# Changing a nanobody against MecI, one residue at a time

The target is the methicillin resistance regulatory protein MecI from Gammaproteobacteria.

Target sequence: MMEKYQLTPVEHELMEIIWKLGQGTVRDVIACLHPTRHLAYTSVSTILRILQQKNILKAVKAGKQHIYQPLLSKETYAAHSVKNMVKQVFAGDSVNLVAYLVNKNDLSLDDIQAIQTLLESKKKELGK

Starting nanobody, numbered sequentially along the chain: EVQLVESGGGLVQAGGSLRLSCVASGITFSNNALAWYRQPPGNERDWVATIIPSGTLYADSVKGRFTVSRDNAKNTLYLQMNSLEPEDTATYYCWDHDNKIWGQGTLVTVSS

A model of the two together, with the target as the first chain:
């Protein structure tokens, strides 16, 4: 289960593009790379095929090309990544992660107020 | 000779609108992947918008305010910029990903 939701940095970079596109061919993904990013067509093609073999993407044949669609949503990837980080870095304690973010990040007053509002909303939802 | 030439930049008040154009010569855009980038003074070039046959994509900072489009008959890429803010001040560049060429840039200045 952990392997399915873990992406290498390059895999994550390509998945971010596919999540923004909704779906895409190898050519579409390459077109959305930063101009200074140098990935060969064959490298991108191989990585997308590996992601398809891992059931992170599905491929639909359209003529001579494959259109890749995400099976793993960005939301699911993020949720799993947070759970994994809590388990491995914060001793399974989500409160430690939140404390770290609040104390160590450069959060503005507006950010803090937004977080307070979110927490109050969540507290009401759970207290019902 | 293959060239991309941007135009339509200038000085505009905050809240205003501009339409940028990028005309290709020596090539046709056809189904090429095309994009707009911008370089604020003293900063790196930042991605703005991309148009490909399957759709359009926008940076979060411009989503809902900017619209990229193309007119293949005129061999022209457009960027419609609405609700402009001082933070949009930059030199705007056209990029043709398939041919790996940049335009010369057009300066947009948004005053408060």
């Amino acid at each position: 289960m952990m392997e399915k939701y873990q992406l290498t940095p390059v895999e994550h970079e390509l998945m971010e593009i596919i999540w923004k596109l909704g779906q895409g061919t190898v050519r579409d993904v390459i077109a959305c790379l930063h101009p200074t990013r140098h990935l060969a067509y064959t490298s991108v093609s191989t990585i997308l095929r590996i992601l398809q073999q891992k059931n992170i993407l599905k491929a639909v044949k359209a003529g001579k090309q494959h259109i890749y669609q995400p099976l793993l949503s960005k939301e699911t990837y993020a949720a799993h990544s947070v759970k994994n980080m809590v388990k491995q870095v914060f001793a399974g304690d989500s409160v430690n992660l939140v404390a770290y973010l609040v104390n160590k990040n450069d959060l503005s007053l507006d950010d803090i107020q937004a977080i307070q509002t979110l927490l109050e909303s969540k507290k009401k939802e759970l207290g019902k | 000779e293959v060239q991309l030439v941007e135009s339509g930049g200038g000085l505009v008040q905050a809240g205003g609108s501009l339409r940028l154009s990028c005309v290709a010569s020596g090539i046709t855009f056809s189904n090429n992947a095309l994009a707009w980038y911008r370089q604020p003074p003293g900063n790196e070039r930042d991605w703005v918008a991309t148009i490909i046959p399957s759709g359009t994509l926008y940076a979060d900072s411009v989503k809902g305010r900017f619209t990229v489009s193309r007119d293949n008959a005129k061999n022209t890429l457009y960027l419609q910029m609405n609700s402009l803010e001082p933070e949009d001040t930059a030199t705007y560049y056209c990029w043709d990903h398939d041919n790996k060429i940049w335009g010369q840039g057009t300066l947009v200045t948004v005053s408060s």

All structures and binding outcomes here come from prediction, not measurement.

## I52→G

With I52→G in the binder's CDR2, predicted binding deteriorates sharply versus the starting design, our first reference. I52 rests against target D28, and with glycine there is no reliable model of the complex. Removing the side chain probably leaves a gap and loosens the loop.

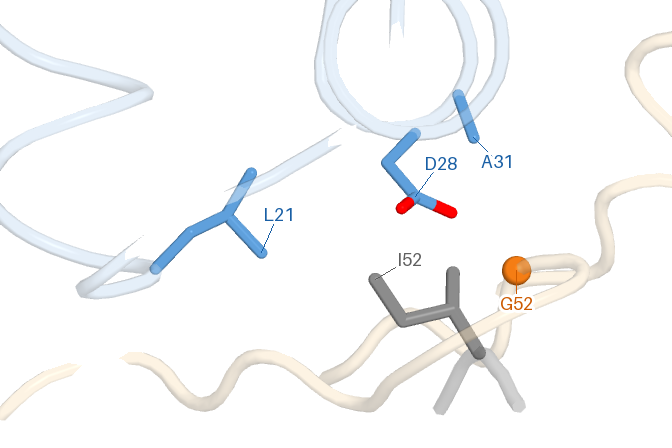
I52→G near target L21, D28 and A31, with the old side chain in gray, the new residue in orange and the target's residues in blue. Each close-up shows one of several predicted models, with close polar atoms joined by dashes; the discussion ignores those that don't recur across predictions.

## W95→V

The binder with W95→V should bind far less avidly than the reference. This CDR3 tryptophan lies against target P35, and the variant has no convincing bound position. Proline rings pack well on aromatic faces, and a small, branched valine probably cannot supply that surface.

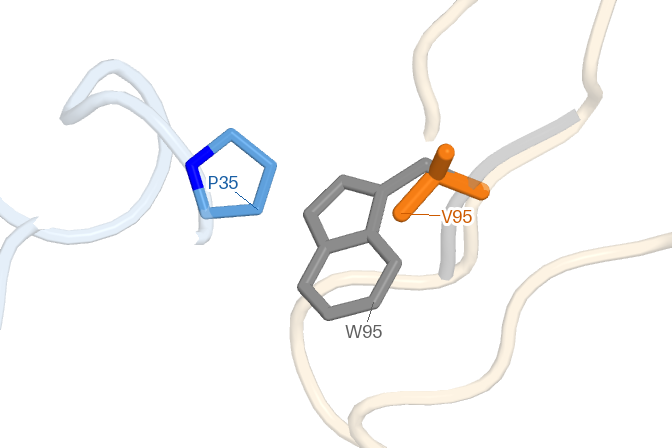
W95→V beside target P35, with the variant laid onto the reference pose.

## D98→Y

For the D98→Y variant, binding is expected to fall steeply relative to the reference. D98 in CDR3 forms a salt bridge with target R27. Tyrosine removes the charge and adds a bulky ring, and either could be why the variant cannot be placed with confidence.

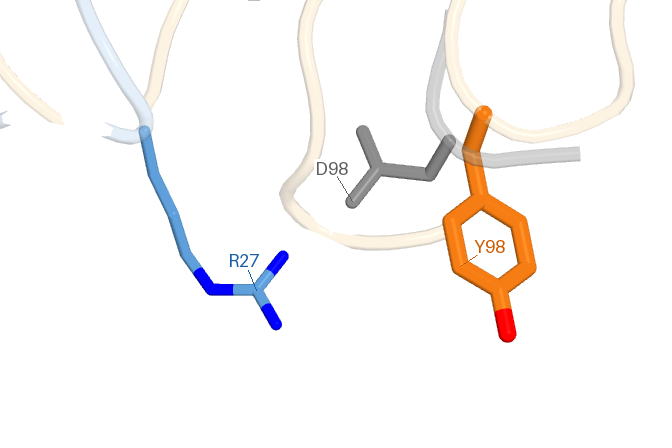
D98→Y beside target R27.

## T50→L

Once T50→L is introduced in CDR2, the predicted interaction stays about the same. Threonine only grazes target C32, whereas leucine packs against it, but binder L57 loses its own C32 contact. It looks like an even trade, and the reference keeps T50.

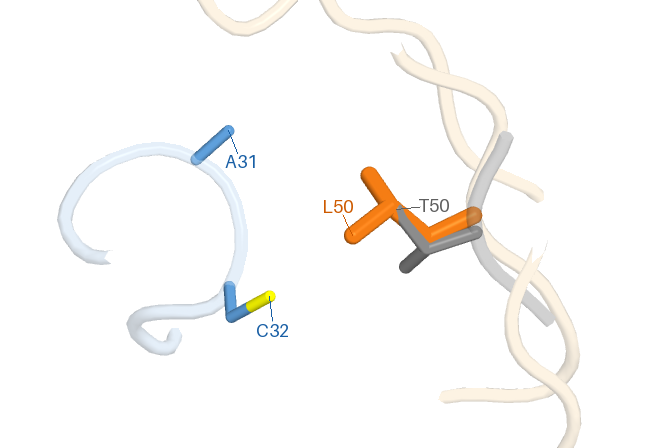
T50→L with target A31 and C32.

## A33→G

A33→G, in CDR1, helps predicted binding. Alanine sits against target A31, while glycine hardly reaches it. Binder I52 gains a contact with target C32, although the salt bridge from binder D98 to target R27 is lost. Dropping the methyl may let the surfaces settle together more comfortably. This variant becomes the reference.

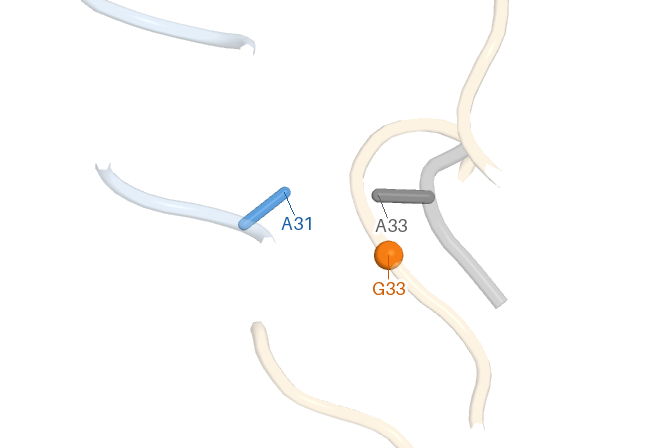
A33→G opposite target A31.

## H97→L

With H97→L, computed binding is far worse than the reference's. H97 in CDR3 hydrogen-bonds to the backbone of target I30 and packs against both I30 and A31. Leucine offers hydrophobic surface but cannot make that bond, which may explain why no dependable complex emerges.

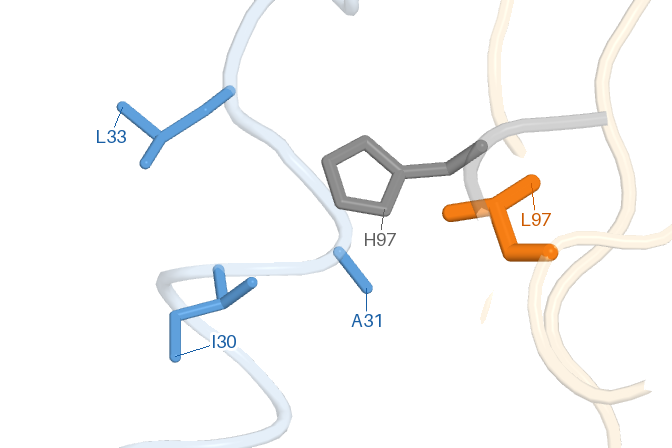
H97→L with target I30, A31 and L33.

## H97→M

The H97→M binder should hold the target much less tightly than the reference does, and its placement is uncertain. Methionine is more flexible than leucine, but that apparently does not make up for histidine's ring and its bond to target I30.

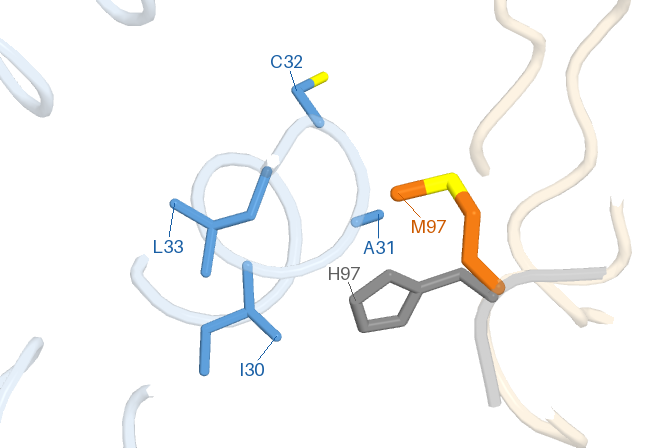
H97→M overlaid on the reference pose, with target I30, A31, C32 and L33.

## I52→T

For I52→T, binding is expected to decrease relative to the reference. Isoleucine contacts target D28 and C32, and threonine keeps only D28. Binder T50 picks up target C32 and binder D98 regains its salt bridge, yet these do not compensate. This suggests that nonpolar packing at position 52 matters in itself.

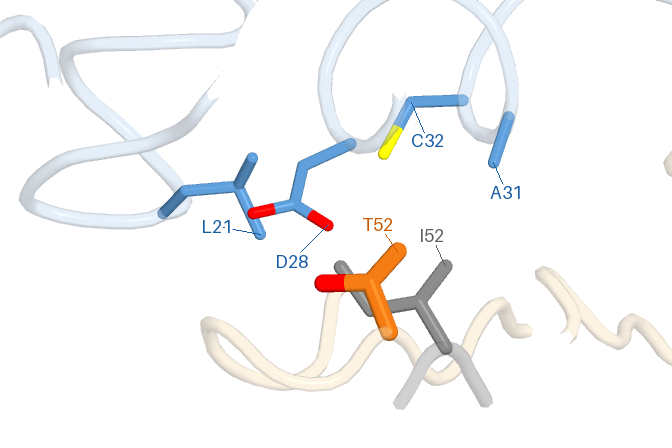
I52→T among target L21, D28, A31 and C32.

## H97→W

Once H97→W is introduced, the modelled interaction weakens greatly, with no trustworthy bound arrangement. Tryptophan has a ring NH, as histidine does, but its larger ring may be unable to present it to the backbone of target I30.

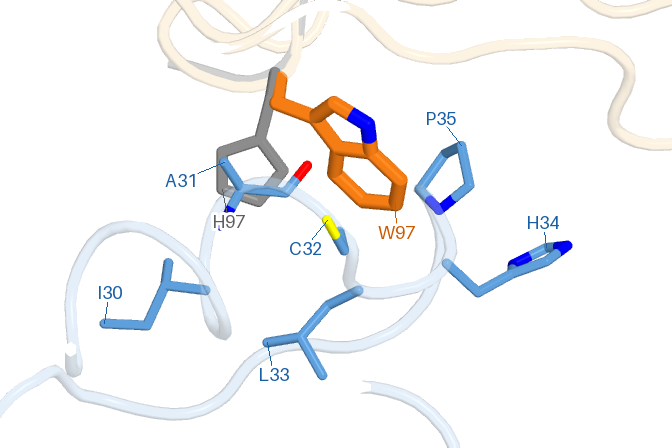
H97→W laid onto the reference pose, with target residues I30 through P35.

## L57→E

L57→E badly hurts predicted binding. L57 in CDR2 nestles against target K20, L21 and C32, and the variant finds no reliable fit. Glutamate might seem a natural partner for the lysine, but burying a charge beside leucine and cysteine probably costs more than that pairing could return.

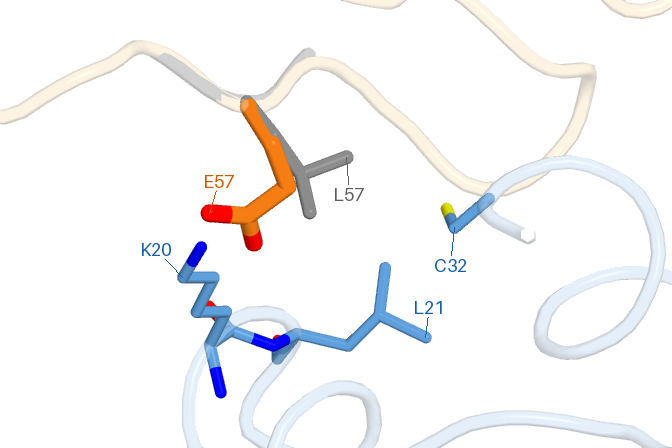
L57→E superimposed on the reference pose, with target K20, L21 and C32.

## L57→I

With L57→I, predicted binding improves over the reference. Isoleucine keeps the contacts with target K20, L21 and C32, while K20 gains packing from binder W47 and a salt bridge with binder D60. The different branching seems to preserve the hydrophobic fit while letting those neighbours engage. The new reference carries A33→G/L57→I.

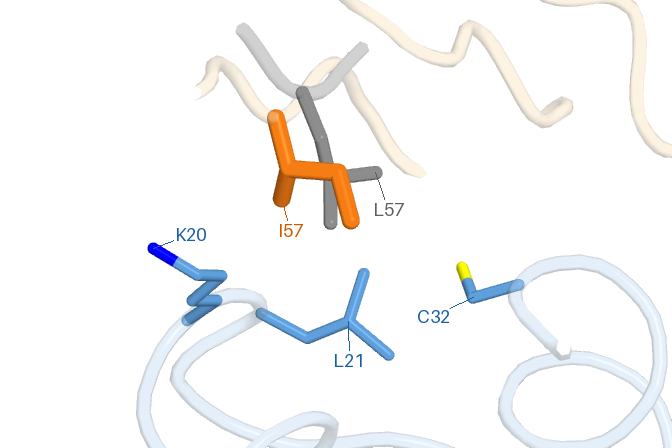
L57→I with target K20, L21 and C32.

## I52→D

The binder with I52→D should bind far more weakly than the reference. I52 now touches target L21, D28 and C32, whereas the aspartate variant gives no credible complex. Its carboxylate would probably repel D28 and be poorly solvated beside the other two.

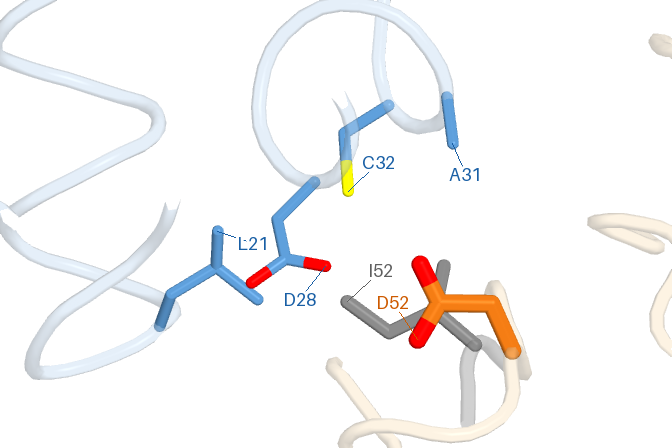
I52→D placed on the reference pose, with target L21, D28, A31 and C32.

## S54→T

For S54→T in CDR2, binding is expected to stay roughly level with the reference. Both side chains only brush target D28, so the extra methyl seems to have little to do. Binder I52 loses its contact with target C32 at no evident cost. The reference keeps S54.

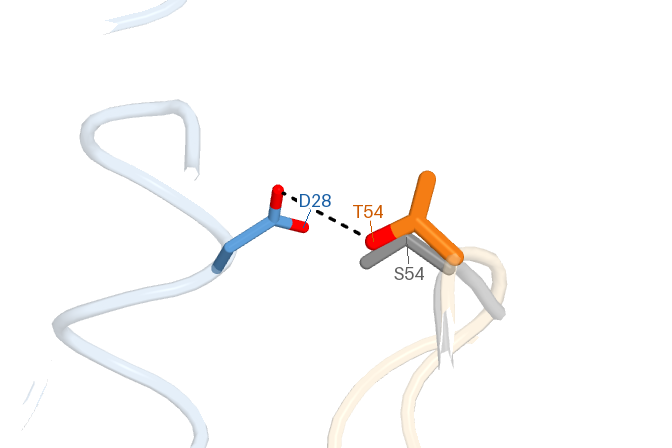
S54→T beside target D28.

## I52→Y

Once I52→Y is introduced, the predicted interaction weakens. Tyrosine still contacts target L21, D28 and C32. New backbone hydrogen bonds link binder N31 to target R27 and binder S54 to target D28, and binder H97 reaches target L33. However, binder I57 loses target C32, and binder D60 loses its salt bridge to target K20. The large ring may fit only at the expense of that neighbouring patch.

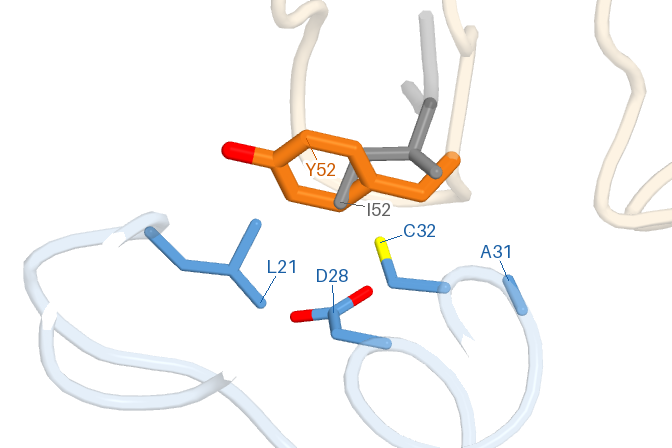
I52→Y among target L21, D28, A31 and C32.

## G33→Q

G33→Q severely hurts computed binding and leaves the binder's position unresolved. Glycine makes only glancing contact with target A31. Since even alanine is less favored here, there is probably too little room for glutamine.

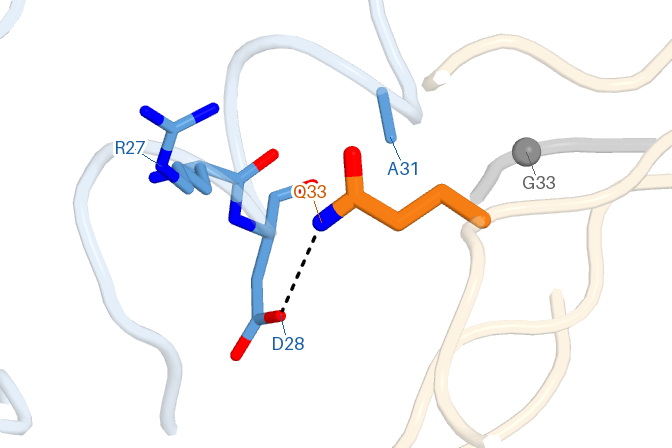
G33→Q with target R27, D28 and A31.

## H97→M on the A33→G/L57→I background

With H97→M on this reference, predicted binding deteriorates sharply. As before, the variant has no dependable pose. The change at position 57 apparently does not offset losing histidine's hydrogen bond and fit at target I30 and A31.

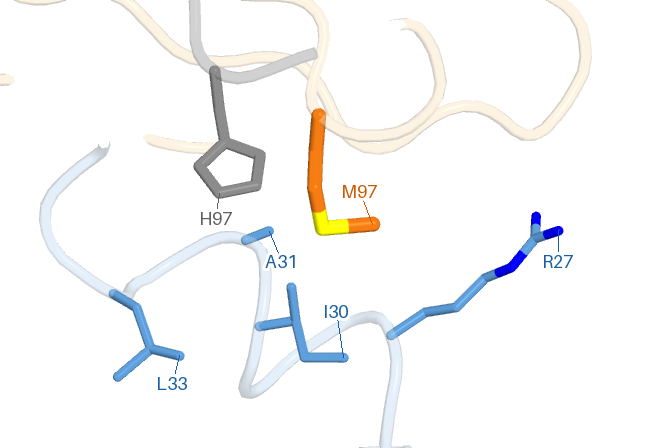
H97→M with target R27, I30, A31 and L33.

## I52→V

The binder with I52→V should bind more avidly than the reference. Valine keeps target L21 and D28 but gives up C32, which binder T50 now contacts. Binder S54 gains a hydrogen bond to the backbone of target Q23, and binder D98 again pairs with target R27, although binder W47 leaves target K20.

Valine is about the size of threonine but nonpolar, so it may let the loop settle without burying a hydroxyl, though the two were tried on different backgrounds. I52→V is carried into the reference.

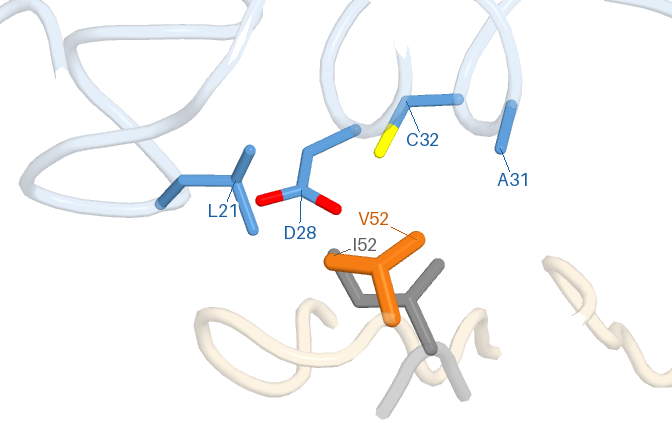
I52→V among target L21, D28, A31 and C32.

## H97→W on the A33→G/I52→V/L57→I background

For H97→W here, binding is expected to decrease relative to the reference. This time the complex can be modelled: tryptophan keeps target I30 and A31 and extends to L33, H34 and P35, while binder Y37 also reaches H34. The hydrogen bond to the I30 backbone is gone, however, and the wider packing apparently cannot replace it. H97 stays.

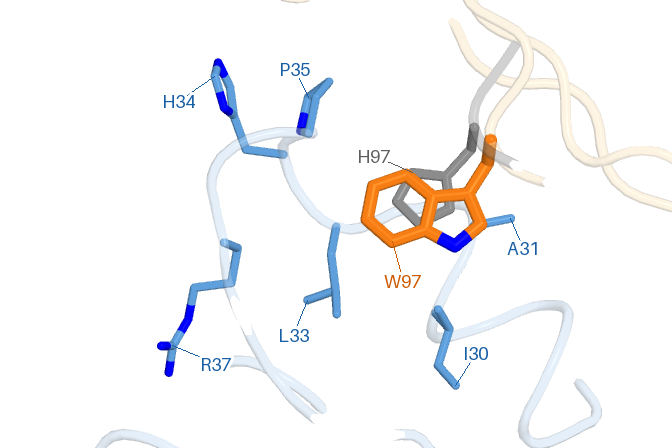
H97→W with target I30, A31, L33, H34, P35 and R37.

## The resulting design and what MecI wants

The best design overall is A33→G/I52→V/L57→I. It is predicted to bind far better than the start, with moderate confidence in the modelled interface.

Final sequence: EVQLVESGGGLVQAGGSLRLSCVASGITFSNNGLAWYRQPPGNERDWVATIVPSGTIYADSVKGRFTVSRDNAKNTLYLQMNSLEPEDTATYYCWDHDNKIWGQGTLVTVSS

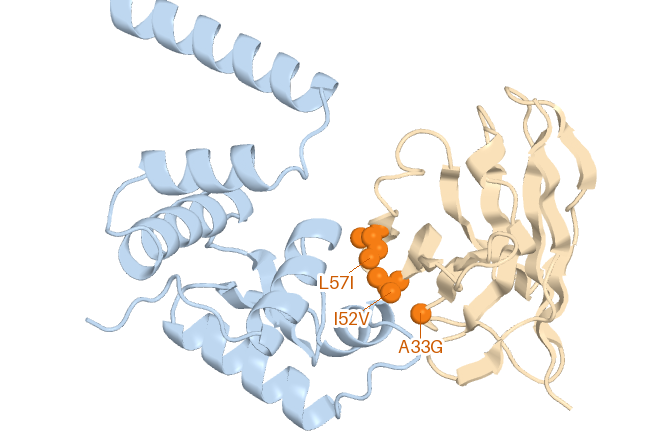
The final complex, with the target in pale blue, the binder in pale orange and the changes from the start as orange spheres.

Against the target's helical surface around K20, L21, D28 and C32, the predictions favor compact, branched, nonpolar side chains in CDR2: valine at binder position 52 and isoleucine at 57. Acidic residues are strongly disfavored at both, and glycine, threonine and tyrosine also lose ground at 52. Binder T50 and S54 add supporting contacts, and each tolerates the one change tried on an earlier background. At binder position 33, facing target A31, glycine is preferred to alanine and far preferred to glutamine.

In CDR3, the predictions favor keeping H97, with its hydrogen bond to the backbone of target I30, over leucine, methionine or tryptophan. They also favor the aromatic W95, which joins framework Y37 and W102 against target P35, and D98 over tyrosine opposite target R27, even though that salt bridge comes and goes. Avoid adding bulk just to collect contacts: tyrosine at 52 and tryptophan at 97 both bring new ones, and both are predicted to bind less well.